# Shaping a minibinder against a plant RNA polymerase subunit

Our target is a subunit of DNA-directed RNA polymerase from Poales, the plant order that includes the grasses.

Target sequence: MFYLSQIEQNLPMPPHLLRPPLLDAIRGELEKLYLDKVIANLGLCISVYDIQSVEGGFIFPGDGCATYQVSCRLVMFRPFVGEVIVGKIESCDEFGLQVSLGFFNDIKIPFRLMMEPNHRGEDGIWVWDYAEGGEDSNFSLDIDEEIRFRVANVKFPPIPVEQSEDSKPFSPMEITGDINGDGLGLVSWW

Starting minibinder, 63 residues: DENIYELIELILRRLDVDDGDLYARAYRKDGKIWVSAYRGGEETIKMTEEKAKAILEFIRANQ

The two are predicted to dock like this:
Amino acid sequence: MFYLSQIEQNLPMPPHLLRPPLLDAIRGELEKLYLDKVIANLGLCISVYDIQSVEGGFIFPGDGCATYQVSCRLVMFRPFVGEVIVGKIESCDEFGLQVSLGFFNDIKIPFRLMMEPNHRGEDGIWVWDYAEGGEDSNFSLDIDEEIRFRVANVKFPPIPVEQSEDSKPFSPMEITGDINGDGLGLVSWW
Amino acid sequence: DENIYELIELILRRLDVDDGDLYARAYRKDGKIWVSAYRGGEETIKMTEEKAKAILEFIRANQ
Repeated sequence: MFYLSQIEQNLPMPPHLLRPPLLDAIRGELEKLYLDKVIANLGLCISVYDIQSVEGGFIFPGDGCATYQVSCRLVMFRPFVGEVIVGKIESCDEFGLQVSLGFFNDIKIPFRLMMEPNHRGEDGIWVWDYAEGGEDSNFSLDIDEEIRFRVANVKFPPIPVEQSEDSKPFSPMEITGDINGDGLGLVSWW
Repeated sequence: DENIYELIELILRRLDVDDGDLYARAYRKDGKIWVSAYRGGEETIKMTEEKAKAILEFIRANQ
């Protein structure tokens, strides 16, 4: 779930960025590039962990920048398929649930991956129609409830060429969760 | 490997305790409270206090 990833990065450093000690300046630039950003196939960068090596300082003619070859480690967040995760239901729509972990919220549980039979009530809340518990034994998937899901898929969609205010929000890491299984769904159900 | 969960937990406690090579500090920068973990005097994990709290809640719910 959380892990260290080693990366190599070439950093052009203009003179005004080199006023602090070199390692502090380099860490600052790595943070601008990676902190709170998704790196495709690696996950969400939580922090720069350390700088392992700094080489170069090559100056290109006419540029005035010194370019450094940096090796560093990043603290990454990336769930794996099959992991069981607890989050909170933040919202829902006609396609299913949206779940938040507090620091990451691009998690969907589609209605096709909920226990069956199910339906969406007139109040917009999804319901598991559990008939074996007798008449009216329905289990609501209420907003703000803790929900346990299994990671079914992790996607890193391509960056769109242009975003509009009315388009679907871009999510650089999309997690699909599955609650159709024993012990899954609301934590309170078990 | 490095114990990322131990360092995150240290950051959330914001302990300025000399227990060998591990400690954490909080500071204000750019209108936000930041917390940093140190190992052997070197800064490692750094994040905003808000983010640290969210991650701790997540880790505790997923123990």

The site has two neighbouring parts. The target's Phe2, Ile46, Phe77, Ile85, Leu101 and Phe103 form a hydrophobic surface facing the binder's second helix. Nearby, the binder's third strand meets the target strand carrying Ser47 and Tyr49, flanked by the charged Arg27 and Glu31.

Everything we say about binding is inferred from computed structures, and neither structures nor outcomes come from measurement. A script picks the substitutions, and each trial is compared with the parent sequence, the best design up to that point. Substitutions always refer to the binder.

## Trial 1: Thr44Glu/Ile55Leu/Phe58His

Thr44Glu/Ile55Leu/Phe58His is predicted to weaken binding. In the second helix, Phe58 touches the target's Met1, Phe2, Phe77, Ile85, Leu101 and Phe103. The smaller, more polar histidine loses Met1, Phe77 and Ile85, a plausible cost, while Leu55 keeps isoleucine's partners. On the third strand, Glu44 gains a salt bridge to target Arg27, but neighbouring Glu43 loses its own.

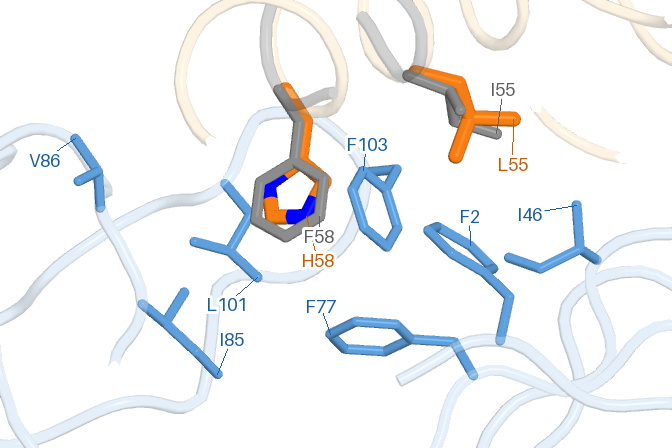
Phe58His and Ile55Leu, with old side chains gray, new ones orange, and target residues including Phe2, Phe77 and Phe103 blue. In every panel, a dashed line is a polar contact in that particular model; the text follows the consensus of the predictions, so the two can differ.

## Trial 2: Lys46Arg/Ile55Val/Phe58Leu

With Lys46Arg/Ile55Val/Phe58Leu, the modelled interface deteriorates. Arg46, on the third strand, preserves the salt bridge to target Glu31. Both helix side chains shrink, however: Val55 no longer reaches target Ile46, and Leu58 gives up target Phe77 and Ile85. Poorer coverage of the hydrophobic surface is the likely explanation.

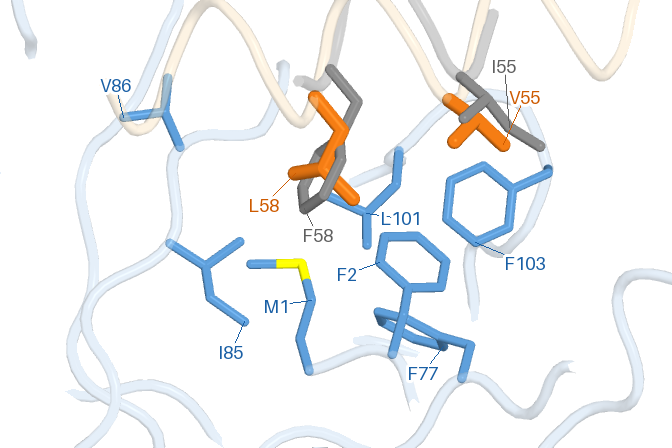
Phe58Leu and Ile55Val beside target Phe2, Phe77, Ile85 and Phe103.

## Trial 3: Ile55Leu

Ile55Leu alone is predicted to weaken binding. Both isomers touch the target's Phe2, Ile46 and Phe103, so the contacts do not explain the result. Perhaps isoleucine, which branches closer to the backbone, fits this space better.

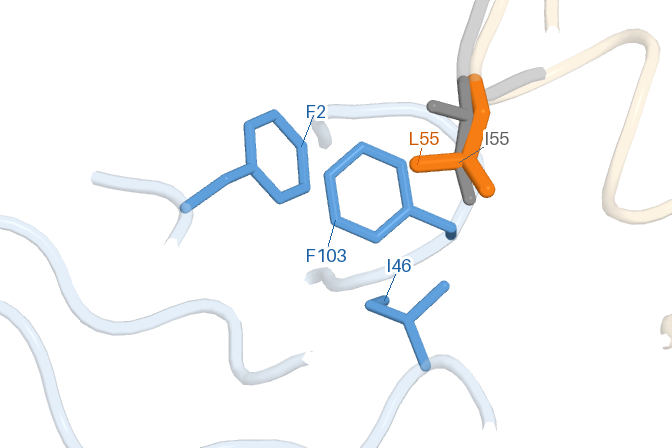
Ile55Leu among target Phe2, Ile46 and Phe103.

## Trial 4: Ile55Tyr

Ile55Tyr makes the modelled interface deteriorate. Tyrosine keeps the same partners, but contacts shift elsewhere: binder Arg14 gains target Phe2, while binder Ile45 loses target Tyr49 and Val75. The bulky ring may be nudging the binder into a different seating.

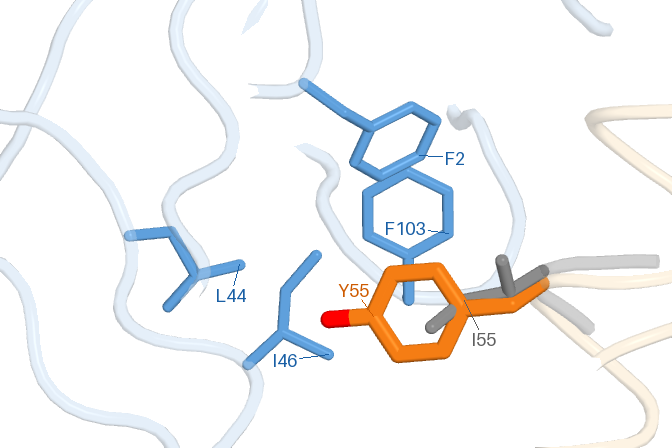
Ile55Tyr with target Phe2, Leu44, Ile46 and Phe103.

## Trial 5: Arg39Ile/Glu43Leu/Lys46Arg

Arg39Ile/Glu43Leu/Lys46Arg is predicted to strengthen binding, and this becomes the parent sequence. On the third strand, Leu43 gives up the salt bridge to target Arg27 but retains the packing and backbone hydrogen bond. Arg46 keeps its bridge to target Glu31 and now rests against Arg27 despite their like charges. Arginine has a hydrocarbon stem and a flat head, so it offers packing surface as well as charge.

Position 39, on the second strand, only grazes target Tyr49 before and after. We cannot assign the gain to any single substitution.

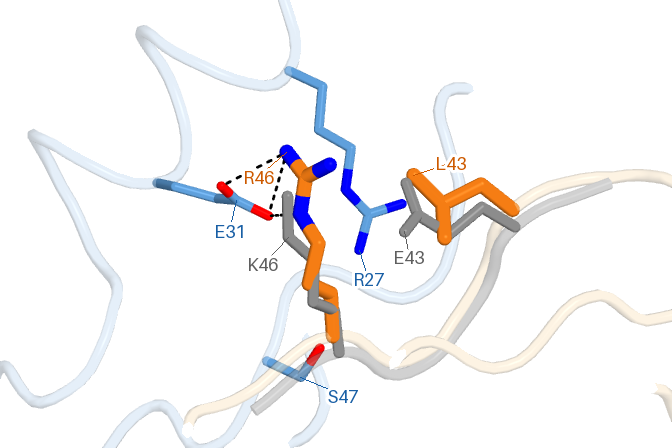
Lys46Arg and Glu43Leu near target Arg27, Glu31 and Ser47.

## Trial 6: Ala24Pro/Lys51Met/Ile55Leu

With Ala24Pro/Lys51Met/Ile55Leu, the modelled interface deteriorates sharply. Lys51, in the second helix, forms a salt bridge with target Asp36 and hydrogen bonds to the target backbone at Cys45 and Ile46. Methionine loses these and adds packing against Phe103. Pro24 makes no lasting target contact but could disturb the binder's first strand, and Leu55 is already unfavorable alone, so we have several suspects.

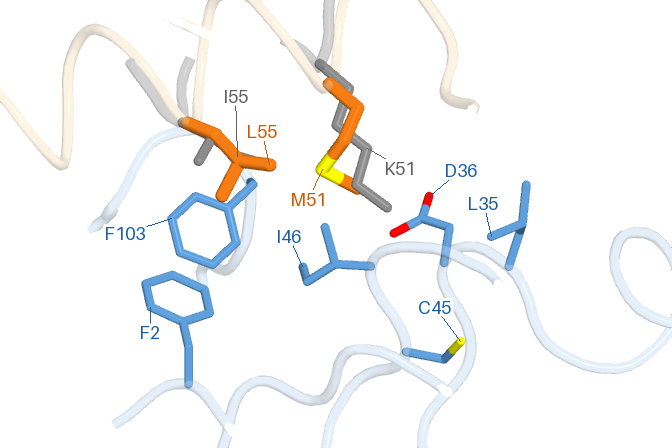
Lys51Met and Ile55Leu with target Asp36, Cys45, Ile46 and Phe103.

## Trial 7: Met47Ile/Phe58Met/Asn62Leu

Met47Ile/Phe58Met/Asn62Leu is expected to weaken binding. Ile47, on the third strand, sits more firmly against target Ile46 and Ser47. But Met58 loses target Phe77, and Leu62, in the terminal loop, trades asparagine's hydrogen bond to the target's Val86 backbone for contact with Ile85. Those losses may outweigh the added packing.

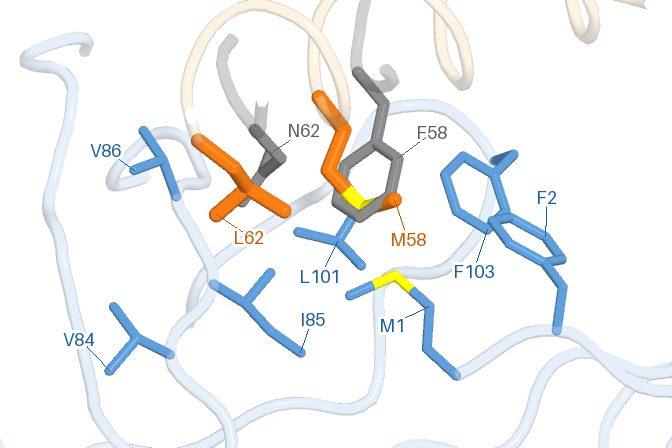
Phe58Met and Asn62Leu beside target Phe2, Ile85, Val86 and Phe103.

## Trial 8: Leu15Arg/Arg46Ile/Asn62Gln

Leu15Arg/Arg46Ile/Asn62Gln is predicted to weaken binding greatly. From the first helix, Leu15 nestles among the target's Phe2, Tyr3, Leu4, Tyr49 and Val75, whereas the charged arginine holds none of them. Ile46 on the binder also forfeits the salt bridge to target Glu31. Gln62 preserves asparagine's contacts, making the other substitutions the likelier causes.

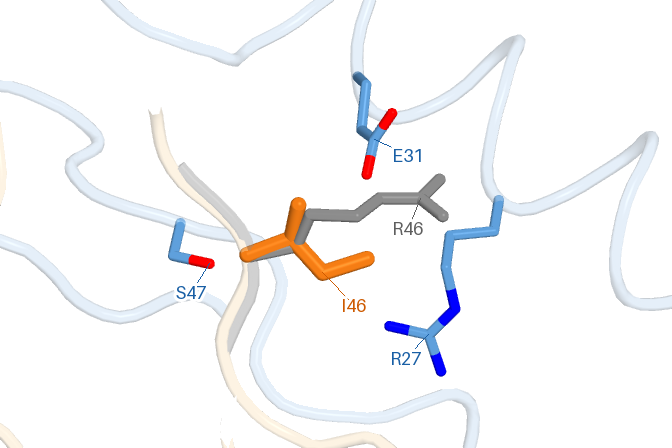
Arg46Ile near target Arg27, Glu31 and Ser47.

## Trial 9: Leu43Gln/Arg46Lys/Asn62Phe

Under Leu43Gln/Arg46Lys/Asn62Phe, the modelled interface deteriorates. Gln43 loses the backbone hydrogen bond to target Arg27, and Lys46 stops leaning on that residue, though it still pairs with Glu31. Phe62 reaches target Met1 and Ile85, but its ring cannot hydrogen bond to Val86. The new hydrophobic contacts apparently fail to compensate.

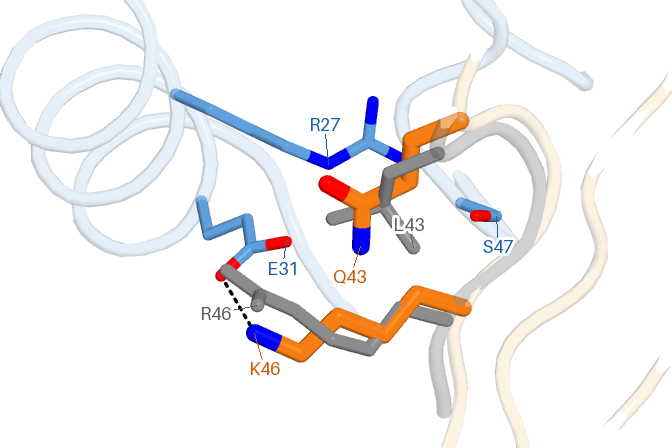
Arg46Lys and Leu43Gln with target Arg27, Glu31 and Ser47.

## Trial 10: Leu43Phe/Arg46Gln/Ala54Ile

Leu43Phe/Arg46Gln/Ala54Ile gives much weaker predicted binding. Phe43 keeps leucine's contacts, while neutral Gln46 reduces the salt bridge with target Glu31 to a hydrogen bond. In the second helix, Ile54 touches target Phe103 as well as Gly102, but may be too bulky for such a close approach. Lost charge, crowding or both could be responsible.

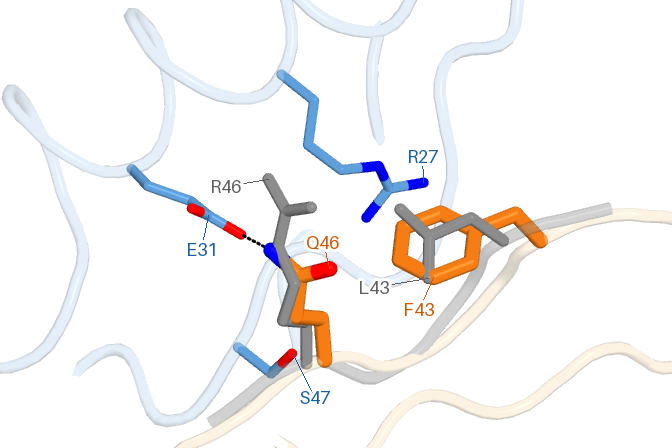
Arg46Gln and Leu43Phe beside target Arg27, Glu31 and Ser47.

## Trial 11: Lys32Arg/Thr48Ser/Lys51Arg

Lys32Arg/Thr48Ser/Lys51Arg leaves predicted binding essentially unchanged, and the parent sequence stays. Strand positions 32 and 48 have no persistent target contact in either version. Arg51 keeps the salt bridge to target Asp36 and moves its hydrogen bonding from the backbone of Cys45 and Ile46 to that of Phe103, seemingly an even exchange.

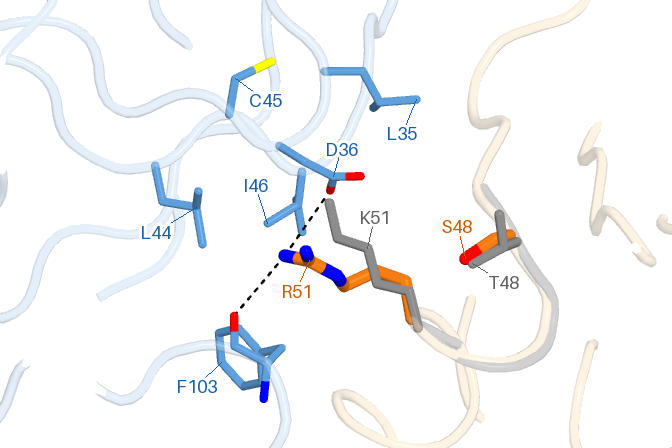
Lys51Arg and Thr48Ser with target Asp36, Cys45, Ile46 and Phe103.

## Trial 12: Lys51Met/Ile55Leu/Ile59Leu

With Lys51Met/Ile55Leu/Ile59Leu, the modelled interface deteriorates severely. In the parent sequence, these second-helix positions touch target Asp36, Ile46 and Phe2. The variant cannot be placed reliably on the target, so we have no new contacts to explain the loss. Leu55 is a suspect, given its result alone.

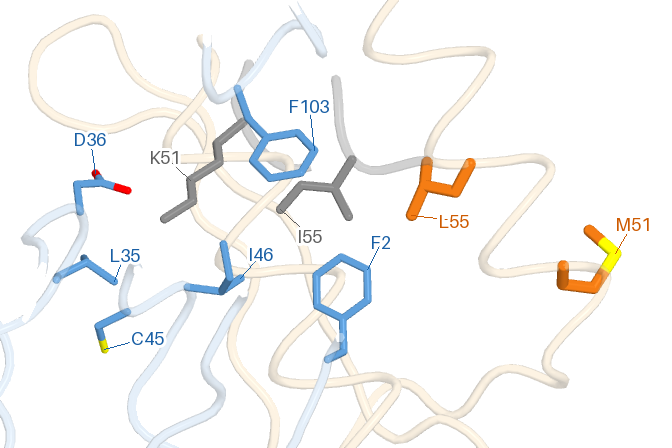
Lys51Met and Ile55Leu, overlaid on the parent sequence's pose, near target Phe2, Asp36, Ile46 and Phe103.

## Trial 13: Val17Tyr/Ile45Trp/Phe58Trp

Val17Tyr/Ile45Trp/Phe58Trp is predicted to weaken binding substantially. Yet each larger side chain gains something. Loop residue Tyr17 settles against target Tyr49, strand residue Trp45 against target Ser47, Tyr49 and Val75, and Trp58 adds a hydrogen bond to the target's Val86 backbone. Elsewhere, binder Leu12 loses Tyr49 and binder Lys51 loses its hydrogen bond to target Ile46. The contacts hardly explain so large a drop, though the added bulk may strain the fit.

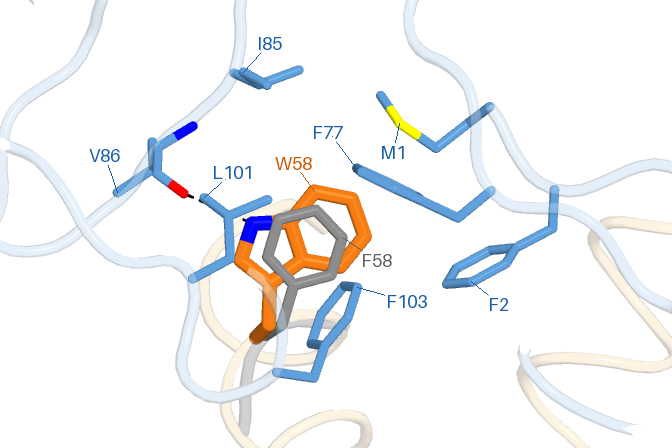
Phe58Trp among target Phe2, Phe77, Ile85, Val86 and Phe103.

## Trial 14: Ile59Leu

With Ile59Leu, the modelled interface improves, and the substitution joins the parent sequence. Either side chain touches target Phe2 from the second helix. Binder Ile45 gains target Tyr49, while binder Arg46 and Lys51 shed some contacts, so there is no obvious net gain. Leucine's shape or greater preference for helices may help here, although the same exchange is unfavorable at position 55.

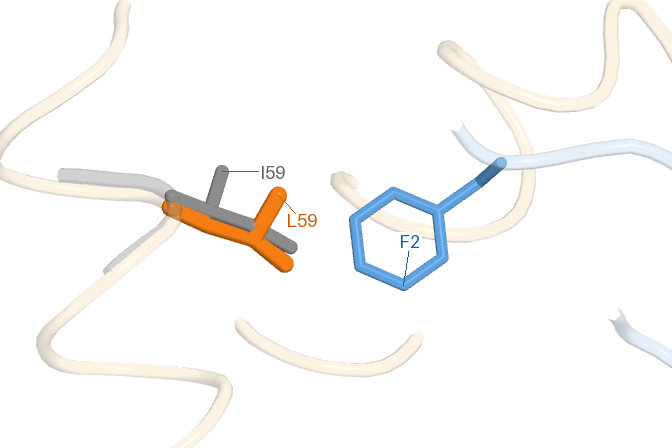
Ile59Leu beside target Phe2.

## Trial 15: Leu15Gln/Ile45Tyr/Asn62Phe

Leu15Gln/Ile45Tyr/Asn62Phe is expected to weaken binding by a wide margin. No trustworthy placement emerges, so we can reason only from the old contacts. Polar glutamine replaces a leucine lying against target Phe2, Tyr3, Leu4, Tyr49 and Val75. Tyr45 adds bulk near target Tyr49, and Phe62 removes the amide that bonds to target Val86. Any of these could contribute.

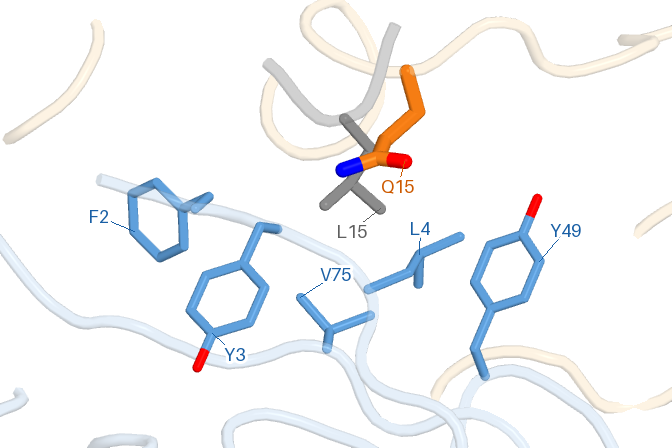
Leu15Gln with target Phe2, Tyr3, Leu4, Tyr49 and Val75.

## Trial 16: Ile8Phe/Thr44Lys/Lys51Met

Ile8Phe/Thr44Lys/Lys51Met is predicted to strengthen binding, and all three substitutions are carried forward. Lys44 keeps threonine's contacts with target Arg27 and Tyr49, and its long, positive side chain adds a salt bridge to Asp50. Met51 exchanges its bridge to target Asp36 for packing there and still touches Phe103. Phe8, in the first helix, has no stable target contact.

The new salt bridge is an appealing explanation, but it is not tested alone. We do learn that Met51 is tolerated in this setting, whereas both earlier variants carrying it also carry Leu55.

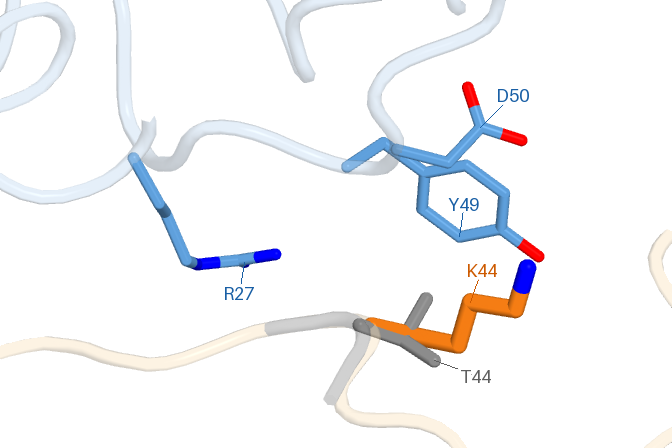
Thr44Lys near target Arg27, Tyr49 and Asp50.

## The resulting design

The best design overall comes from trial 16 and carries Ile8Phe/Arg39Ile/Glu43Leu/Thr44Lys/Lys46Arg/Lys51Met/Ile59Leu. Its interface is confidently modelled, and its predicted binding is far better than that of the starting design.

Final sequence: DENIYELFELILRRLDVDDGDLYARAYRKDGKIWVSAYIGGELKIRMTEEMAKAILEFLRANQ

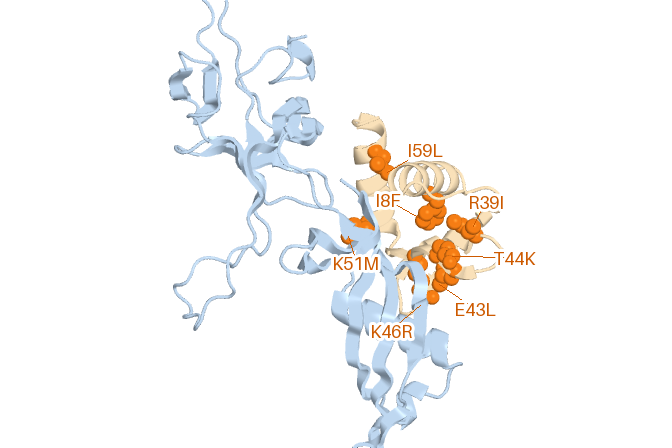
The whole final complex, with the target pale blue, the binder pale orange, and side chains that differ from the start as orange spheres.

## What this target wants from a binder

On the hydrophobic surface around target Phe2 and Phe103, the predictions favor a binder helix presenting Ile55, Phe58 and Leu59. Single substitutions support the choices at 55 and 59, while the evidence for Phe58 and the remaining positions comes from combinations. Those favor keeping a small Ala54, a hydrophobic Leu15, and an amide at 62 that can hydrogen bond to the target's Val86 backbone.

Along the binder's third strand, the predictions favor intact backbone hydrogen bonds, Leu43 against target Arg27, and positive side chains at 44 and 46 to meet target Asp50 and Glu31. Binder position 51 can accommodate lysine, arginine or methionine, depending on the accompanying residues.

They argue against leucine or tyrosine at 55, polar residues at 15, a neutral residue at 46, and large aromatics at 45 or 62. On this target, extra bulk and extra contacts do not reliably give stronger predicted binding.